Designing a minibinder for an Asticcacaulis lipoprotein

The surface this binder covers is a patch of beta strands and adjoining loops on a lipoprotein from Asticcacaulis. It is largely polar, with a few hydrophobic side chains among its serines, threonines and charged residues. All structures and binding effects here come from computation, and none is an experimental finding.

The target sequence, possibly a single domain of the protein, is: MRLAVVLNLAFLLAACDKAPEPEPAPVVTAEVVPQAQAEFVAAVDLTDDQAGIDKFCSEFVRTPGFESWVVTVRESQVSTLNRSVGITFDAGTGVKLEQVVQADNPLHGAVERLLIGDKVTISGEFTHGNGECGYSLDTFGIRLSKVG

The starting binder, 71 residues long, is: NHLDDLIKMDEKILKAIEKIVDTLEEIILRLLAKGDNPELAAKLIEIVEDLDEIYLIIFKIYWSRKTRQSN

Computed backbone of the complex, before any changes:
Amino acid sequence: MRLAVVLNLAFLLAACDKAPEPEPAPVVTAEVVPQAQAEFVAAVDLTDDQAGIDKFCSEFVRTPGFESWVVTVRESQVSTLNRSVGITFDAGTGVKLEQVVQADNPLHGAVERLLIGDKVTISGEFTHGNGECGYSLDTFGIRLSKVG
Amino acid sequence: NHLDDLIKMDEKILKAIEKIVDTLEEIILRLLAKGDNPELAAKLIEIVEDLDEIYLIIFKIYWSRKTRQSN
């Protein structure tokens, strides 16, 4: 039992799970994902050689974030110590977006309720690490601003 | 494989921190219950807080590595 658990009990009581029942609409629109998402995924897919990597990285450092991207939850794990949620989304073709969402983050509850395989709409920023383009170029750090 | 070895090391470190924190919290609770040596209890609380911060850093690294492994 963590000493911080005492401080978090008040948040649990306020988080009563009586939210409205949203039925996800099964209707598929003409566009499944935003064009910016499709372009990002395509650009990542073109990084098969050093020239492709250099081109992508030179443009990525100026890409601040994303809005209303339609993604699938690929992995999720809740820390046993502090309840932080590690979550990974697939944005298409195995291009992944990842974050660790701390328990005091306003989106923690929404993220914690997501299940592997869920299709969700997200918005946020790329963290860009230390301004570096990732070595794998298939996994990008994010900071969510909206889920759902 | 090197990525798998790193993930196993991350898990080992995370589990070690969990055990240390569990032990410290038990000691802190006993000190507070007795009202004995509040200065020591306060120092131990600070150590637990530092360990929680370290744990989060390692969990972020661990999660990033697990994401790469699942490809």
């Amino acid at each position: 039992m963590r000493l911080a658990v005492v401080l978090n009990l008040a948040f649990l009581l306020a988080a009563c799970d009586k939210a409205p029942e949203p039925e996800p609409a099964p209707v598929v629109t003409a566009e499944v994902v935003p064009q910016a998402q499709a372009e990002f995924v395509a650009a990542v897919d073109l990084t098969d050689d050093q020239a492709g990597i250099d081109k992508f990285c030179s443009e990525f450092v100026r890409t601040p974030g994303f809005e209303s991207w339609v993604v699938t939850v690929r992995e999720s794990q809740v820390s046993t110590l502090n309840r932080s949620v590690g979550i990974t989304f697939d944005a298409g073709t195995g291009v992944k977006l990842e974050q660790v969402v701390q328990a005091d983050n306003p989106l923690h509850g929404a993220v914690e309720r997501l299940l592997i395989g869920d299709k969700v709409t997200i918005s946020g920023e790329f963290t860009h690490g230390n301004g570096e383009c990732g070595y794998s170029l298939d996994t990008f750090g994010i900071r969510l601003s909206k889920v759902g | 494989n090197h990525l798998d070895d790193l993930i196993k090391m991350d898990e080992k470190i995370l589990k070690a921190i969990e055990k240390i924190v569990d032990t410290l919290e038990e000691i802190i609770l006993r000190l507070l219950a007795k009202g004995d040596n509040p200065e020591l209890a306060a120092k131990l609380i600070e150590i637990v807080e530092d360990l929680d911060e370290i744990y989060l850093i390692i969990f972020k690294i661990y999660w990033s590595r697990k994401t790469r492994q699942s490809n």

The binder's second helix lies across the strands, presenting Phe59, Trp63 and Thr67. From its first helix, Glu18 and Val21 reach the target's loop at Thr80 and Leu81. Each design edits the running best and is compared with it, beginning with this starting binder.

What does p.Glu25Phe do in the first helix?

Prediction: The design ranks far lower, and no reliable binding pose emerges. Glu25 has no consistent contact with the target, so lost contacts cannot explain this. A bulky aromatic ring may disturb the local packing, but that is conjecture.

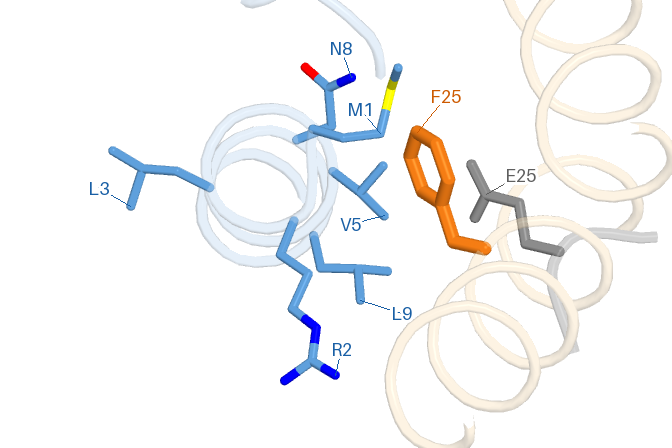
The p.Glu25Phe site near target Met1, Arg2 and Leu3, with the old side chain gray, the new one orange and target residues blue. Dashes in these pictures mark polar contacts in a single prediction; the description keeps to bonds found in a majority of the models.

How does p.Phe59Tyr + p.Ser70Arg fare, in the second helix and the tail beyond it?

Prediction: Binding is predicted to be much weaker, with the binder's placement uncertain. Phe59 rests on target Ser79, Ser84, Gly86 and Val100, while Ser70 hydrogen-bonds to target Glu75. Tyrosine's added hydroxyl may fit that seat poorly, but the arginine could also be responsible.

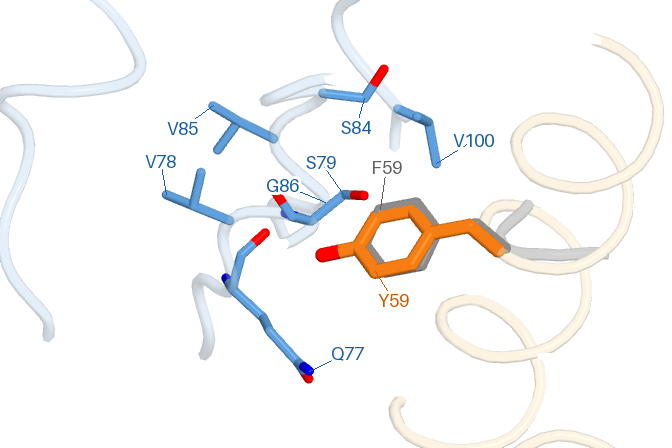
The p.Phe59Tyr edit, overlaid on the earlier pose, near target Ser79, Ser84, Gly86 and Val100.

What follows from p.Ile28Leu, in the first helix?

Prediction: It ranks far below the running best and yields no dependable pose. Ile28 makes no lasting target contact, and leucine differs only in its branching. The contacts leave this large drop unexplained.

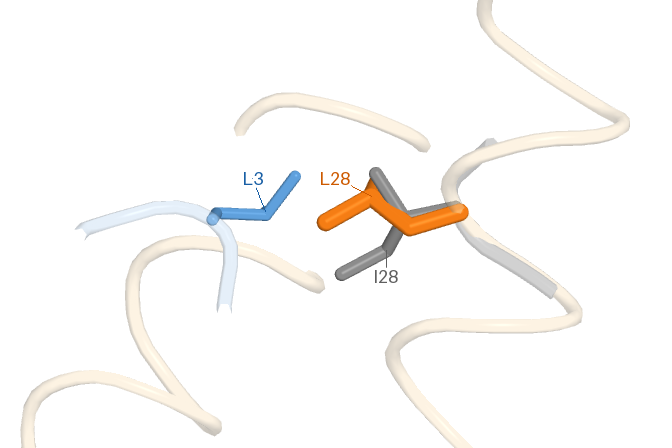
The p.Ile28Leu edit, overlaid on the earlier pose, near target Leu3.

And p.Glu18Asn + p.Thr67Ser, with an edit in each helix?

Prediction: This design is predicted to bind much more weakly, and its position is unresolved. Glu18 hydrogen-bonds to target Thr80. Thr67 hydrogen-bonds to target Thr88 and Glu98, bonds through its backbone to Lys96, and leans on Thr88 and Thr139. Both replacements are smaller, and this pairing cannot separate their effects.

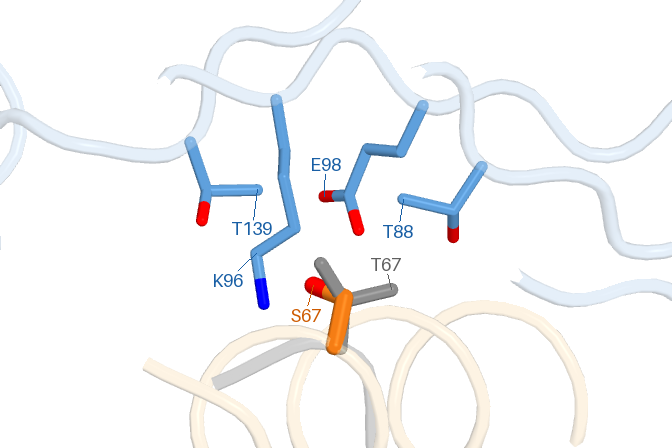
The p.Thr67Ser edit, overlaid on the earlier pose, among target Thr88, Lys96, Glu98 and Thr139.

Where does p.Leu29Ile + p.Lys60Gln land, again changing both helices?

Prediction: It ranks higher and becomes the running best. Neither residue at position 29 holds a target contact, and Gln60 lies against target Val100 as the lysine did. Elsewhere, binder Asp52 gains a hydrogen bond to target Asn82, and Tyr55 settles against Ser79. Binder Glu18 trades its hydrogen bond with Thr80 for packing, and Ser64 loses its bond to Glu98. A neutral side chain may suit the hydrophobic valine better, though neither edit can be credited alone.

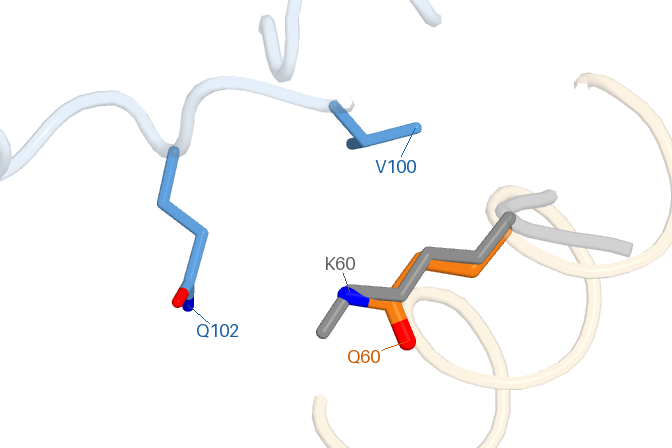
The p.Lys60Gln edit beside target Val100 and Gln102.

What happens with p.Phe59Asn, in the second helix?

Prediction: The rank falls sharply, and the binder finds no convincing pose. Asparagine is too small and polar to replace the ring lying over target Gly86 and Val100. Glycine has no side chain, so it probably leaves room for a flat, nonpolar group. That reading also fits the earlier design with tyrosine.

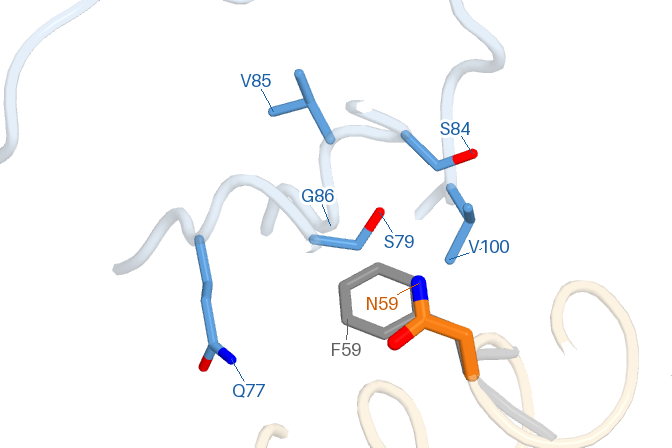
The p.Phe59Asn edit, overlaid on the earlier pose, near target Ser79, Ser84, Gly86 and Val100.

What about p.Thr67Ser by itself, late in the second helix?

Prediction: The design is predicted to bind more tightly, and it takes over as the running best. Serine keeps the hydrogen bond to target Thr88. Threonine's packing on Thr88, Lys96 and Thr139 gives way to packing on Glu98 and a backbone hydrogen bond to Lys96. Binder Arg68 gains a bond to the backbone of target Thr139, while Lys66 loses one to Gln77. Shedding a methyl group may let the helix seat better. This casts suspicion on Asn18 in the earlier pair, although that design had a different background.

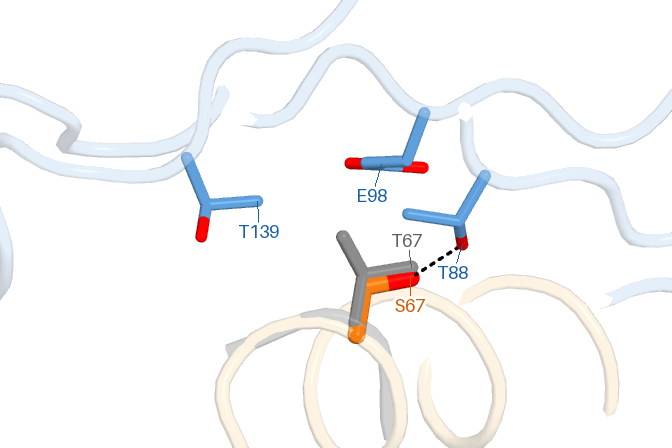
The p.Thr67Ser edit, with the old binder overlaid on the new pose, near target Thr88, Glu98 and Thr139.

How does p.His2Ile + p.Thr23Ile compare, with both edits in the first helix?

Prediction: The rank is essentially unchanged, so the pair is not kept. Neither position engages the target before or after, and the added hydrophobic surface apparently finds nothing there to cover.

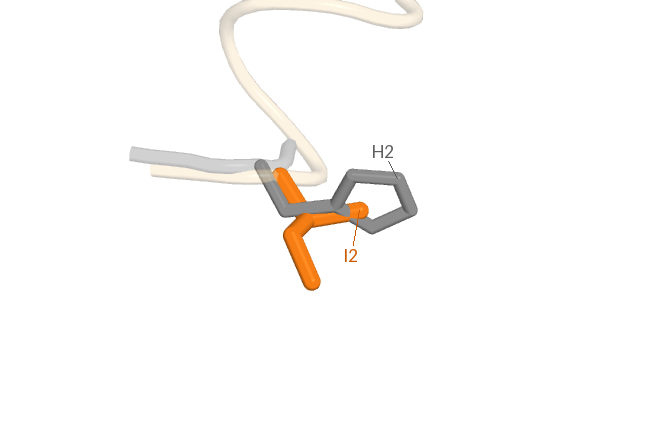
The p.His2Ile site, with no target residue near enough to draw.

What comes of p.Asn37Gly, in the loop between the helices?

Prediction: It ranks about level with the running best, which stays. Glycine allows a turn more freedom, but neither it nor the asparagine contacts the target.

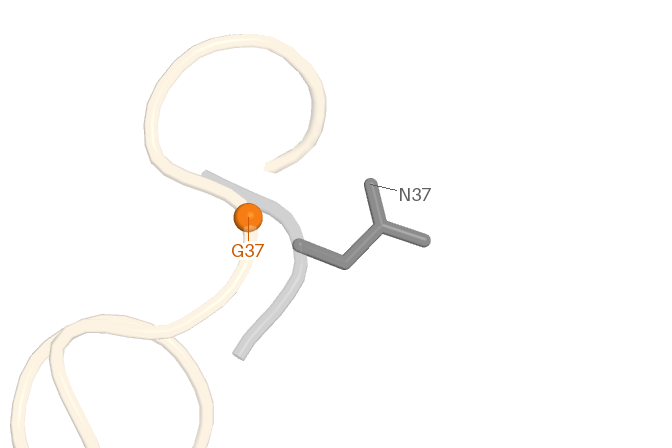
The p.Asn37Gly site, with no target residue in range.

What is the effect of p.Ile57Thr, in the second helix?

Prediction: Predicted binding is much the same, and the edit is dropped. Although it lies between interface residues in sequence, position 57 makes no sustained target contact as isoleucine or as the more polar threonine.

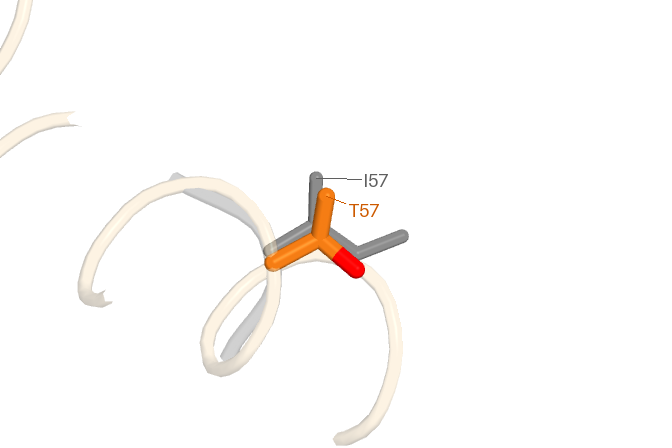
The p.Ile57Thr site, without any nearby target residue.

How does the binder respond to p.Glu25Leu + p.Asp52Tyr, one in each helix?

Prediction: The two designs rank about equally, and the running best stands. Asp52's hydrogen bond to target Asn82 is replaced by tyrosine packing on Leu81, perhaps an even trade. Leu25, like the glutamate, has no stable target contact. Hydrophobicity alone therefore seems unlikely to explain the earlier result with Phe25.

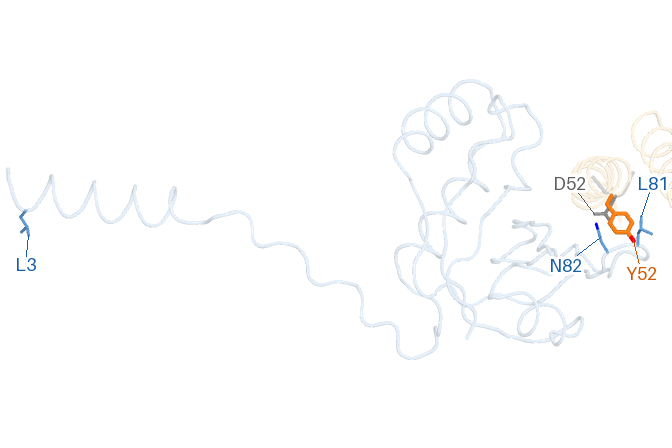
The p.Asp52Tyr edit near target Leu3, Leu81 and Asn82.

And p.Leu56Val, a turn further along the second helix?

Prediction: No real shift in affinity is predicted, and leucine stays. Both side chains rest against target Gln102, which suggests that this contact does not need leucine's extra length.

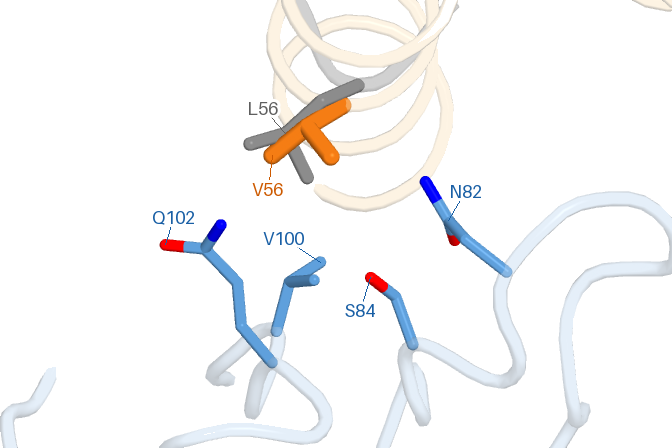
The p.Leu56Val edit near target Asn82, Ser84, Val100 and Gln102.

What does p.Ile45Met do, early in the second helix?

Prediction: Its rank roughly matches the running best, so it is not carried forward. A branched hydrophobic side chain becomes a flexible one, and neither keeps a contact with the target.

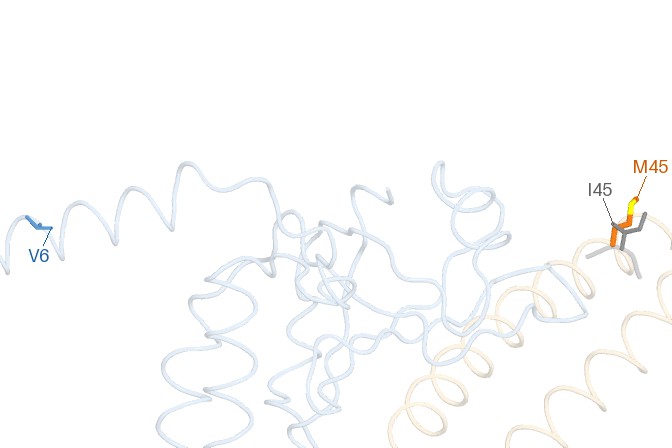
The p.Ile45Met edit near target Val6.

Where does p.Trp63Lys, in the second helix, leave the design?

Prediction: Far weaker binding is predicted, with no trustworthy pose. Trp63 spreads over target Glu75, Ser76, Gln77, Gly86, Ile87 and Val100, and hydrogen-bonds to Thr88 and the backbone of Ile87. Lysine's narrow, charged chain probably cannot replace a broad ring system that both covers the strands and bonds to them.

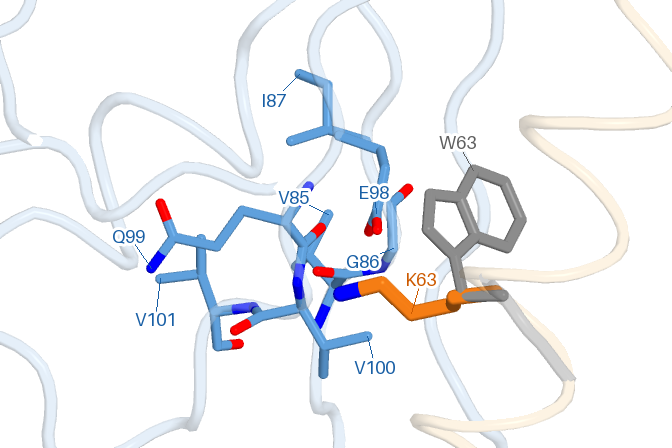
The p.Trp63Lys edit, overlaid on the earlier pose, near target Gly86, Ile87, Glu98 and Val100.

How does p.Asp22His + p.Ser67Val fare, spanning both helices?

Prediction: It ranks much lower. Position 22 has no regular target contact in either form. Val67 keeps the backbone bond to target Lys96 and presses on Thr88, Lys96 and Thr139, but has no hydroxyl to bond with Thr88. Binder Arg68 loses its salt bridge to Glu98 and its hold on Thr139, while Ser70 gains hydrogen bonds to Arg74 and Glu75. The missing hydroxyl is a plausible cause, though the histidine may contribute.

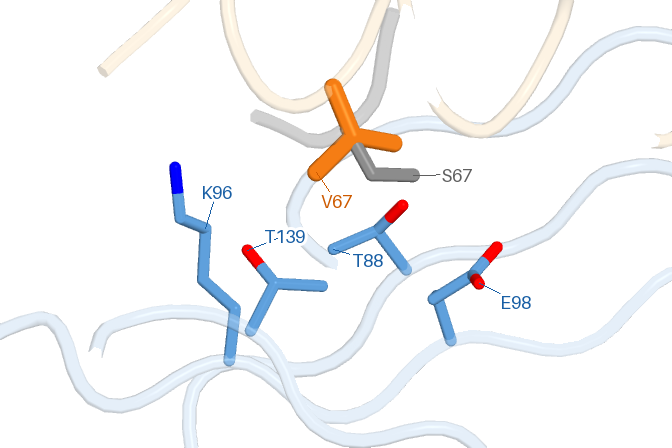
The p.Ser67Val edit among target Thr88, Lys96, Glu98 and Thr139.

What about p.Ser67Glu, at that same position?

Prediction: This design is predicted to bind far more weakly and has no well-defined pose. Serine bonds to target Thr88 and sits against Glu98, so glutamate probably brings crowding and like-charge repulsion. Taken together, the variants suggest that this site prefers a small side chain with a hydroxyl.

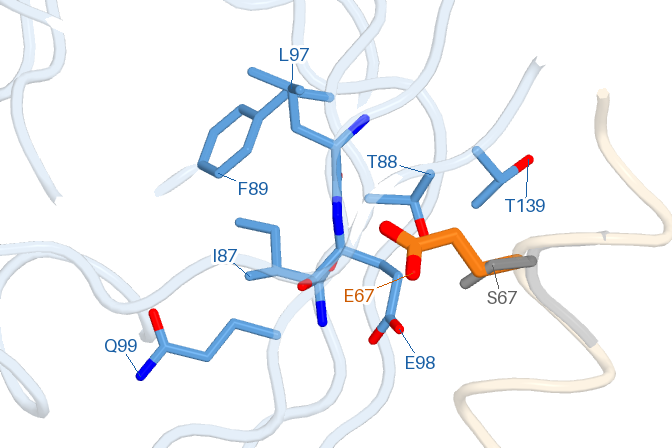
The p.Ser67Glu edit, overlaid on the earlier pose, near target Thr88, Glu98 and Thr139.

What follows from p.Arg68Ser, at the end of the second helix?

Prediction: The rank hardly moves, and arginine is retained. Its salt bridge to target Glu98 and its bond to the Thr139 backbone disappear, while serine only grazes Lys96, Tyr135, Ser136 and Thr139. Binder Trp63 gains packing on Glu98. The arginine's contacts thus appear dispensable, making their loss a doubtful explanation for the Val67 result.

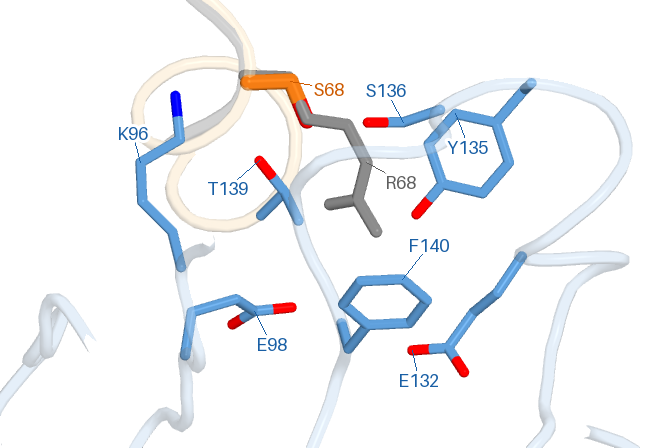
The p.Arg68Ser edit near target Lys96, Glu98, Tyr135, Ser136 and Thr139.

The best design overall carries p.Leu29Ile + p.Lys60Gln + p.Thr67Ser. It ranks far higher than the start, with a confidently predicted interface.

Its sequence is: NHLDDLIKMDEKILKAIEKIVDTLEEIIIRLLAKGDNPELAAKLIEIVEDLDEIYLIIFQIYWSRKSRQSN

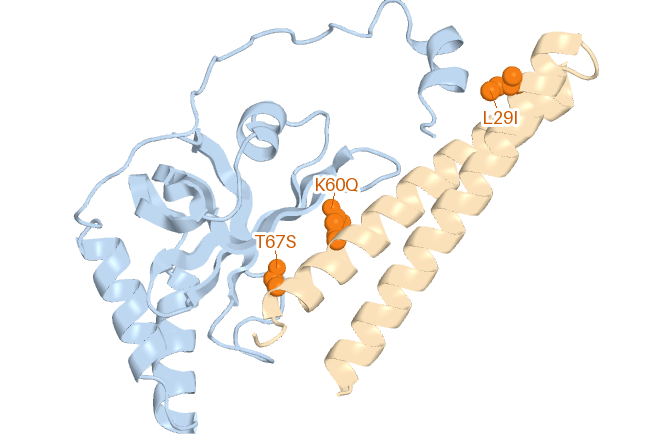
The final complex, with the target pale blue, the binder pale orange and side chains that differ from the start as orange spheres.

What, then, does this target want? The predictions favor a helix laid across its strands and anchored at binder positions 59, 63 and 67. They favor phenylalanine at 59, over target Gly86 and Val100, and tryptophan at 63, combining broad packing with hydrogen bonds to Ile87 and Thr88. At 67 they favor a small hydroxyl side chain facing Thr88, with serine ahead of threonine. Gln60 beside target Val100 is supported only together with Ile29.

Binder Glu18, Val21, Asp52 and Tyr55 hold the target's loop from Thr80 to Asn82, while Tyr62 and Lys66 meet Gln77 and Glu75. Positions 52, 56 and 68 accept the substitutions tried, without gain. The predictions argue against a small polar residue at 59, lysine at 63 and glutamate at 67, and less certainly against Tyr59, Val67 and Asn18. They also disfavor Phe25 and Leu28, so a position without target contacts is not automatically free to change.